# Designing a minibinder for a nuclear transport factor 2 family protein

The target is a nuclear transport factor 2 family protein from Actinomycetes.

Target sequence: MPKLSEDKITQVVRSYLELAGHGSAEGQSSADEVAHLFADNAIFESGGNTHRGIDAIRSAYHSLWDGREQEIELVSLKVAGAGAAVHLQVIFSGQRVDVIDVMSFDEDAKIASLRTY

Starting binder: NKERKELKKKIKEILEEVFNENEKSEKNREELLKYLKNVKSVSILKKILRIAKDLEREWEKGYSEVYYAAYEMVLKAQ

Backbone model:
């Protein structure tokens, strides 16, 4: 089986962004689906809060995305080794907010950590 | 202001410690320090400091290129 590759990392990043844009539409939440992209012991750090493990991460995304209609635009992506830096724009209620995510991946291409800046 | 100077000093110290392993690393450091010189937003400087501290913590794991990119992305986003 192929191990971690930059193409696989890109695929996971794009799956994450798809869920971020679709999971908030019409009040539906993709929190469970996005949590499956993370490793069992992964860390999600956002807004000064640290969420550890799949259950906490799912709950965090549920709170962030539930009832939220947003569009996601990818501005740029840099993949290197087992990591990725993502510059995206969240379009919400006519406002455009820049978000920078830094992700690391384990050998199974699961997100081991995701930090938002 | 004094807060901007202190943030820039802390960021510079971390970058000089982390980006000195090879030719590419030194070039990246020089470029990041050049960008840092003209940053006036305290908010942006705080983000850059967070990135620099996270890079320092993760440095031995080989994520320097990723954190360099994140630094640039923050500057472009202003």
């Amino acid at each position: 089986m192929p191990k971690l590759s930059e193409d696989k990392i890109t695929q996971v990043v794009r799956s994450y962004l798809e869920l971020a844009g679709h999971g908030s539409a019409e009040g539906q939440s993709s929190a469970d689906e996005v949590a499956h992209l993370f490793a069992d012991n992964a860390i999600f750090e956002s807004g000064g809060n640290t969420h550890r493990g799949i259950d906490a991460i799912r709950s965090a995304y549920h709170s962030l995305w539930d009832g939220r209609e947003q569009e996601i635009e990818l501005v740029s992506l840099k993949v290197a080794g087992a990591g990725a830096a993502v510059h995206l724009q969240v379009i919400f209620s006519g406002q455009r907010v820049d978000v920078i995510d830094v992700m690391s991946f384990d050998e199974d291409a699961k997100i081991a950590s995701l930090r938002t800046y | 202001n004094k807060e901007r100077k202190e943030l820039k000093k802390k960021i510079k110290e971390i970058l000089e410690e982390v980006f000195n392993e090879n030719e590419k690393s030194e070039k990246n450091r020089e470029e990041l320090l050049k960008y840092l010189k003209n940053v006036k937003s305290v908010s942006i400087l705080k983000k850059i400091l967070r990135i620099a501290k996270d890079l320092e913590r993760e440095w031995e794991k080989g994520y320097s290129e990723v954190y360099y990119a994140a630094y640039e992305m923050v500057l472009k986003a202003q």

All structures and binding effects described here are computed, not measured.

## Y63Q and M73L

Q: How does the starting binder fare with Y63Q in a loop and M73L in helix 4?

A: Predicted affinity decreases. Y63 rests against target A82, G83 and S104, whereas glutamine only grazes the surface. M73 spans target S76, L77, A85, V86, H87 and I100, but the shorter, branched leucine keeps just A85 and V86. Either loss of packing could matter. The starting binder remains the parent sequence, the best design so far.

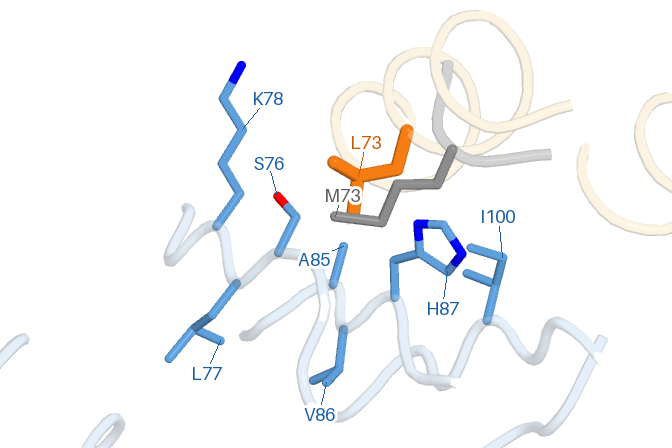
M73L near target A85, V86, H87 and I100, with the old side chain gray, the new one orange and target residues blue. In every panel, a dashed line is a polar contact in that particular model; some don't hold up in repeat predictions, and the text doesn't count them.

## F19Y

Q: What does F19Y, which adds a hydroxyl in helix 1, do?

A: It gives a predicted gain and joins the parent sequence. Neither ring steadily contacts the target, so the effect is probably indirect. Elsewhere, binder E65 forms a salt bridge with target K78, although binder K24 also approaches that like charge.

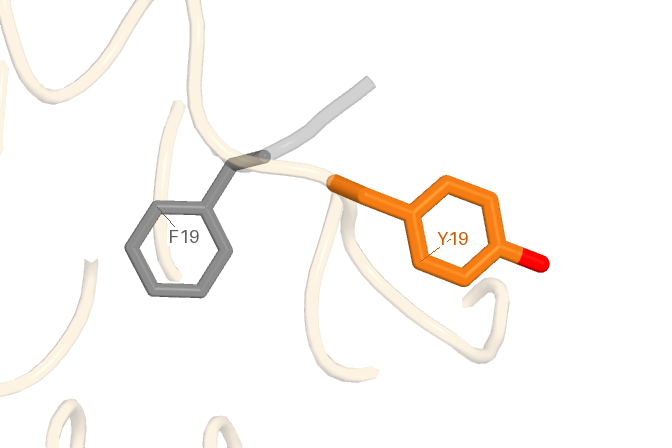
F19Y, with no target residue close enough to draw.

## K27A

Q: What follows from trimming a helix 2 lysine with K27A?

A: Predicted affinity falls, so K27 stays. Neither residue has a lasting target contact, and the interface offers no explanation.

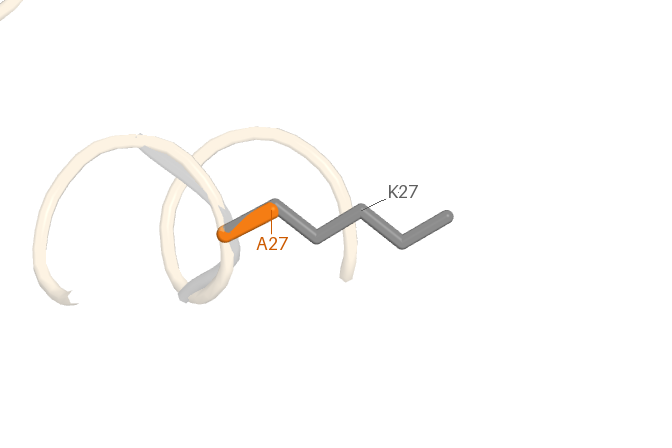
K27A, with no target residue in range.

## Y63E and A70K

Q: How does the binder respond to new charges from Y63E in the loop and A70K in helix 4?

A: The mutant is expected to reduce affinity and is set aside. The binder adopts a different pose, in which E63 loses tyrosine's contacts with target A82 and S104. A70 lightly touched target A85, I100 and V102; lysine instead lies against V102 and hydrogen-bonds to S113, perhaps because its original site is too cramped.

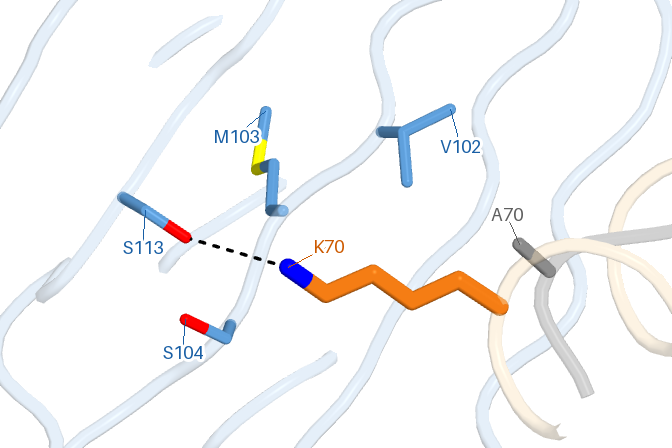
A70K near target V102, S104 and S113.

## E65D and A77S

Q: What happens with the conservative helix 4 substitutions E65D and A77S?

A: They bring a predicted loss and are dropped. Aspartate keeps the charge of E65 but loses its salt bridge to target K78, probably for lack of reach. Serine, like alanine, sits against target D98.

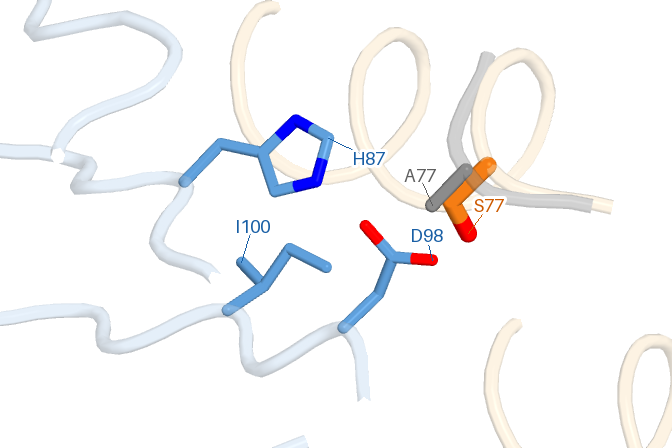
A77S near target H87, D98 and I100.

## N1S and I44T

Q: What comes of N1S at the N-terminus and I44T in helix 3?

A: Predicted affinity increases, and both enter the parent sequence. Neither position steadily touches the target. Binder R57 gains a salt bridge to target E45, while binder K24 and E65 both move away from target K78, removing a repulsion and a salt bridge. These mixed changes do not clearly explain the gain.

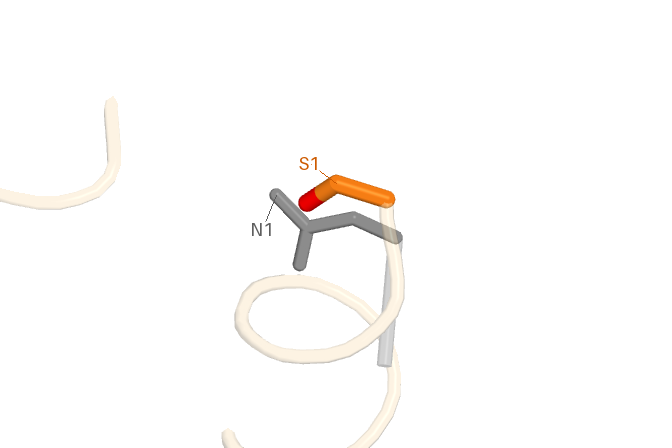
N1S, with no target residue near enough to show.

## I51E and A69N

Q: How do the polar substitutions I51E in helix 3 and A69N in helix 4 fare?

A: The predicted loss is large, and both are discarded. I51 lay against target Y117 and A69 against target K78, but the mutant cannot be placed reliably. A carboxylate is plausibly a poor substitute for a nonpolar chain beside an aromatic ring, though asparagine may also contribute.

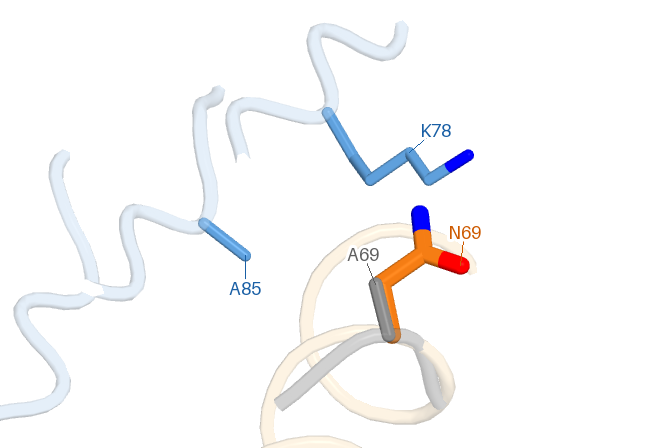
A69N near target K78 and A85.

## R57Y and E58Y

Q: What if R57Y and E58Y replace two helix 3 charges with rings?

A: Predicted affinity decreases, so the charges stay. The salt bridges from R57 to target E45 and from E58 to target R115 disappear. Y57 makes no steady contact, and Y58's packing and hydrogen bond with R115 apparently fail to compensate.

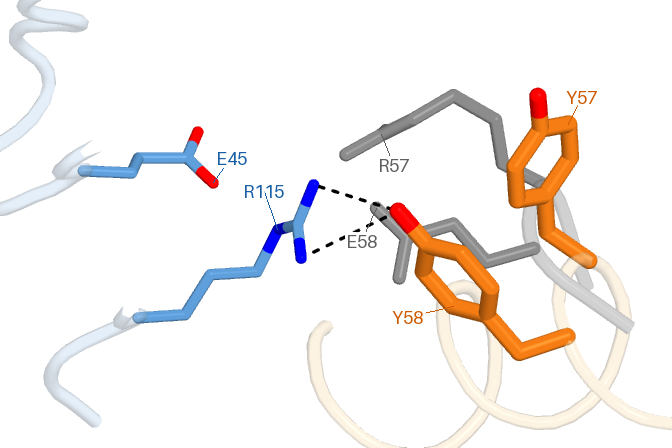
R57Y and E58Y with target E45 and R115.

## A70Q

Q: What does A70Q do on its own in helix 4?

A: It is expected to reduce affinity sharply and is rejected. No dependable binding pose emerges. Alanine just reaches target A85, I100 and V102, so this nonpolar patch probably leaves little room for a longer, polar chain.

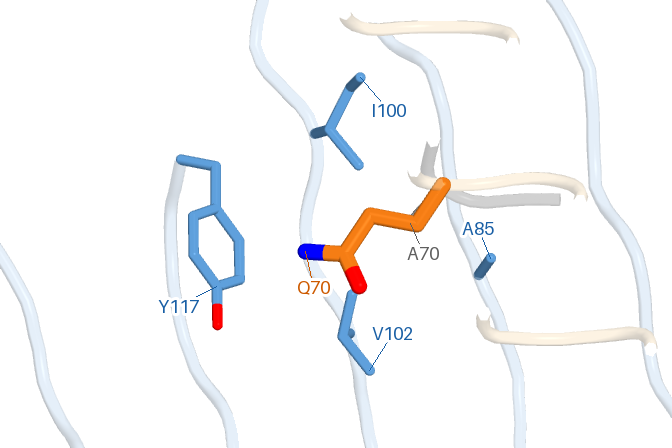
A70Q near target A85, I100, V102 and Y117.

## V74L

Q: How does V74L, one carbon larger, affect helix 4's fit?

A: The result is a predicted loss, and valine stays. Both residues contact target I100, and binder E65 now leans on target A80. The contacts reveal no clear cause.

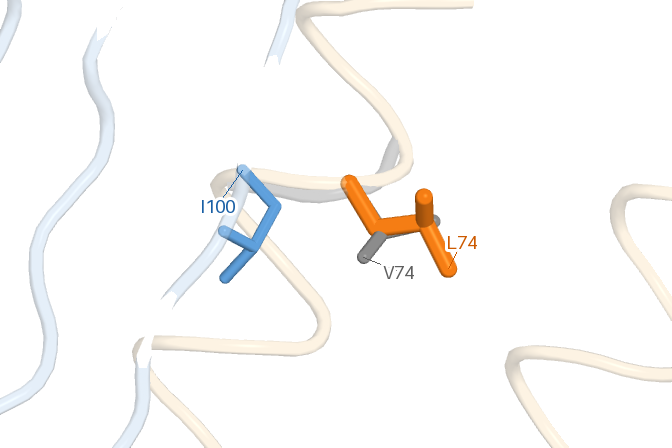
V74L beside target I100.

## R50Q and D54E

Q: What is the effect of R50Q and D54E, a turn apart in helix 3?

A: Predicted affinity drops steeply, so neither is kept. Glutamine stays against target Y117 but loses arginine's hydrogen bond to the target T116 backbone. Glutamate gives up aspartate's hydrogen bond to Y117 and forms a salt bridge with target R115. The original hydrogen bonds seem to be worth more than the new charge pair.

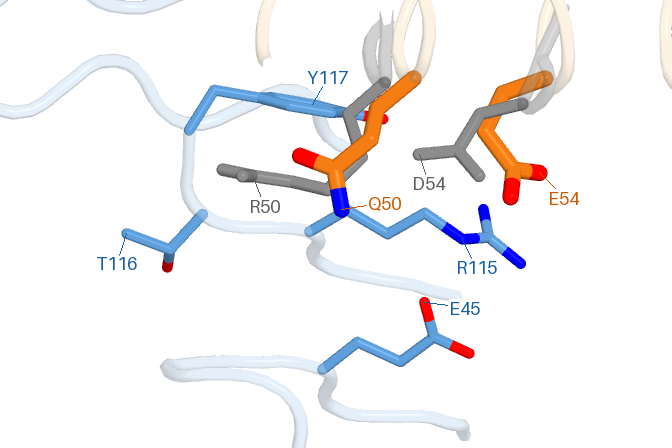
R50Q and D54E with target E45, R115, T116 and Y117.

## V74W

Q: What happens when V74W puts a broad ring in helix 4?

A: It causes a large predicted loss and is dropped. Tryptophan keeps the contact with target I100 and reaches target Y117, while binder K47 loses its contact with that tyrosine. Together with V74L, this suggests that valine's compact shape fits better.

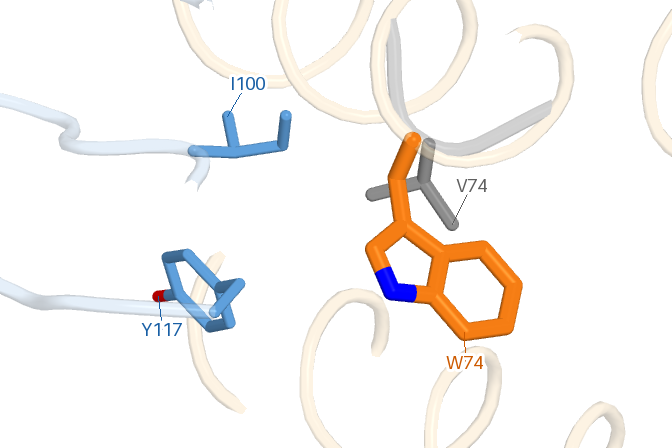
V74W with target I100 and Y117.

## K47M and A70F

Q: How do the hydrophobic substitutions K47M in helix 3 and A70F in helix 4 perform?

A: They are expected to reduce affinity greatly and are not retained. K47 lay along target Y117, but the mutant has no trustworthy pose. Crowding by phenylalanine near target A85, I100 and V102 is plausible, although methionine's part cannot be separated.

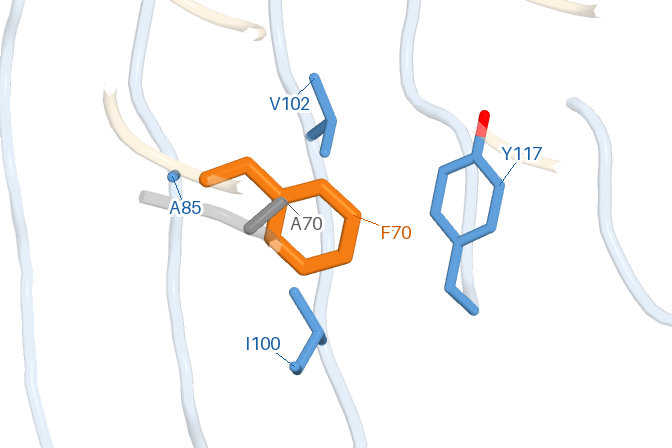
A70F near target A85, I100, V102 and Y117.

## I51V and E58K

Q: What follows from I51V and the charge reversal E58K in helix 3?

A: Predicted affinity declines, leaving the parent sequence unchanged. Valine still meets target Y117, but lysine cannot replace E58's salt bridge to target R115, and binder D54 pairs with that arginine instead. Binder R50 loses its hydrogen bond to target T116, and binder R57 its bridge to target E45, suggesting a wider disruption of the polar network.

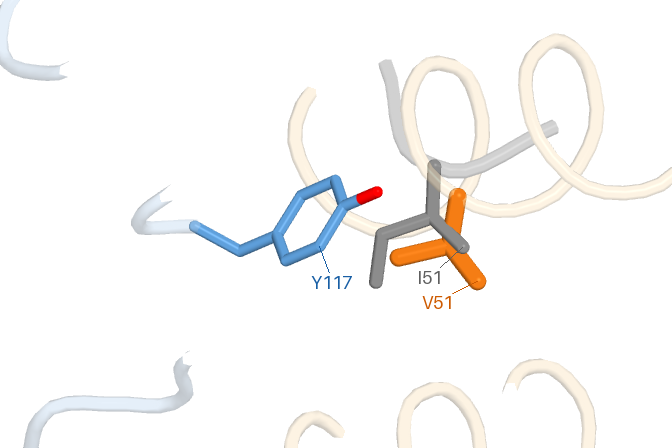
I51V beside target Y117.

## E65R and A70Q

Q: What happens when E65R accompanies A70Q in helix 4?

A: Again there is a large predicted loss, and the mutant is discarded. E65 only brushed target A80 in the parent sequence, and the new pose is too uncertain to interpret. A70Q alone behaves similarly, so little can be learned about arginine.

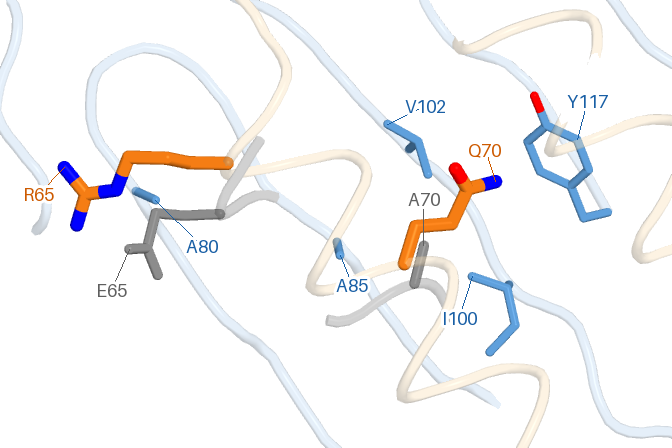
E65R and A70Q near target A80, A85, I100 and V102.

## K47R and A77M

Q: How do longer chains fare, with K47R in helix 3 and A77M in helix 4?

A: They give a predicted loss and are left behind. Arginine keeps target Y117 and adds a hydrogen bond to the target D98 backbone. Methionine extends beyond D98 to target H87 and I100. However, binder M73 loses target V86 and binder V74 loses I100, so the new contacts may displace better ones.

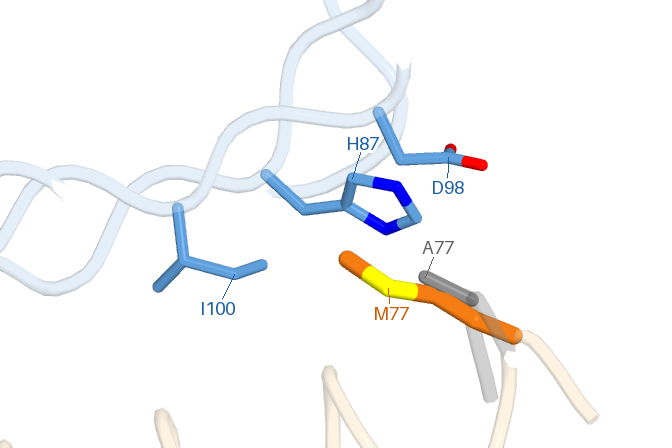
A77M with target H87, D98 and I100.

## Y63F and A77K

Q: What do Y63F in the loop and A77K in helix 4 do together?

A: Predicted affinity decreases, and neither carries forward. Phenylalanine keeps tyrosine's contact with target S104 and adds target A82. Lysine lies against target D98 and I100 without forming a salt bridge. A charge beside nonpolar I100 could be costly, but the cause is unclear.

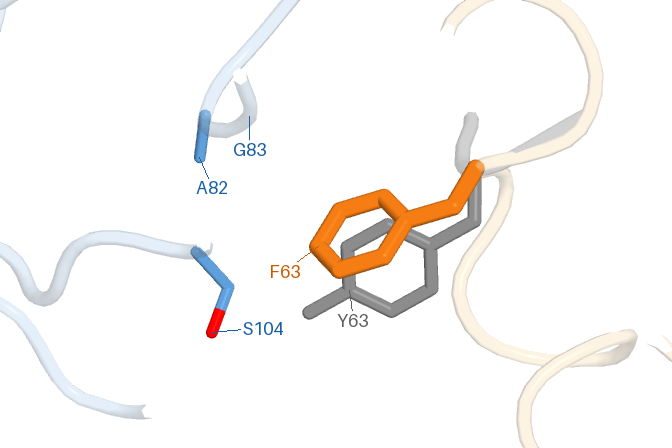
Y63F near target A82, G83 and S104.

## A70Y

Q: How does helix 4 respond to A70Y alone?

A: A large predicted loss rules it out. Alanine's light contact with target A85, I100 and V102 gives way to an unreliable pose. Every mutant with a larger residue here has altered or lost the pose, which points to limited space.

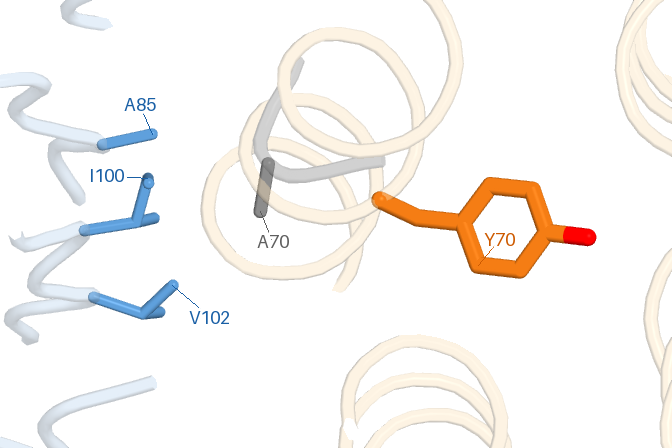
A70Y near target A85, I100 and V102.

## V18L and G62D

Q: What comes of V18L in helix 1 and G62D in the loop before helix 4?

A: The pair is expected to enhance affinity and is kept. Position 18 remains without steady target contact. Where glycine had none either, D62 settles against target G81 and hydrogen-bonds to the A82 backbone. Binder E65 regains its bridge to target K78, while binder R57 loses its bridge to target E45. Anchoring the target's loop is a plausible benefit, although G62D is never tested alone.

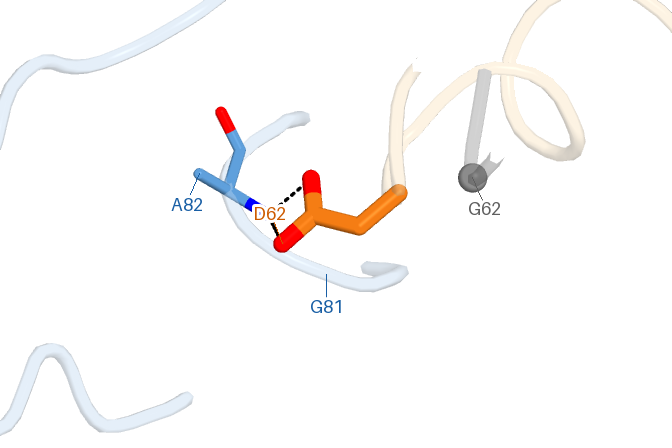
G62D with target G81 and A82.

## What the target wants from a binder

The best design carries N1S, V18L, F19Y, I44T and G62D. It shows a large predicted gain over the start, with a confidently modelled interface.

Final binder: SKERKELKKKIKEILEELYNENEKSEKNREELLKYLKNVKSVSTLKKILRIAKDLEREWEKDYSEVYYAAYEMVLKAQ

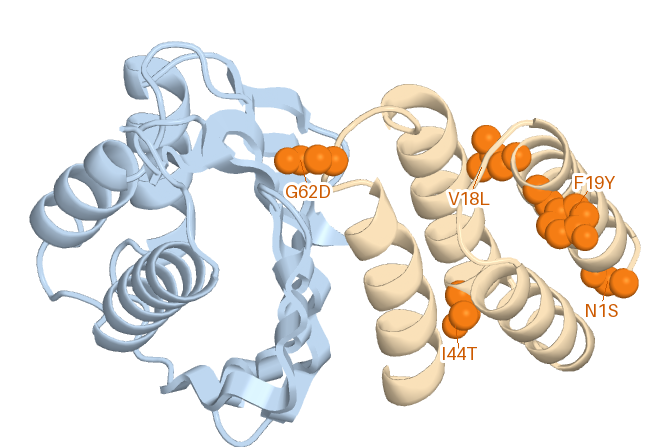
The final complex, with the target pale blue, the binder pale orange and side chains that differ from the start as orange spheres.

Along the target's strands, the predictions favor close nonpolar packing by helix 4: a long, flexible M73 across target A85, V86, H87 and I100, compact V66 and V74, aromatic Y67 on target V102, and alanines at 69, 70 and 77. At the target's G81–A82 loop, they favor binder D62 as a hydrogen-bond partner, with Y63 beside it.

In helix 3, they favor binder K47, R50 and I51 around target Y117, with hydrogen bonds from R50 to the target T116 backbone and from D54 to Y117. Glutamates at binder positions 58 and 65 complement target R115 and K78.

The predictions argue most strongly against enlarging binder A70, placing a bulky ring at 74, or combining substitutions that remove helix 3's hydrogen bonds. Extra contacts do not guarantee a predicted gain, and substitutions away from the interface can shift predicted affinity either way.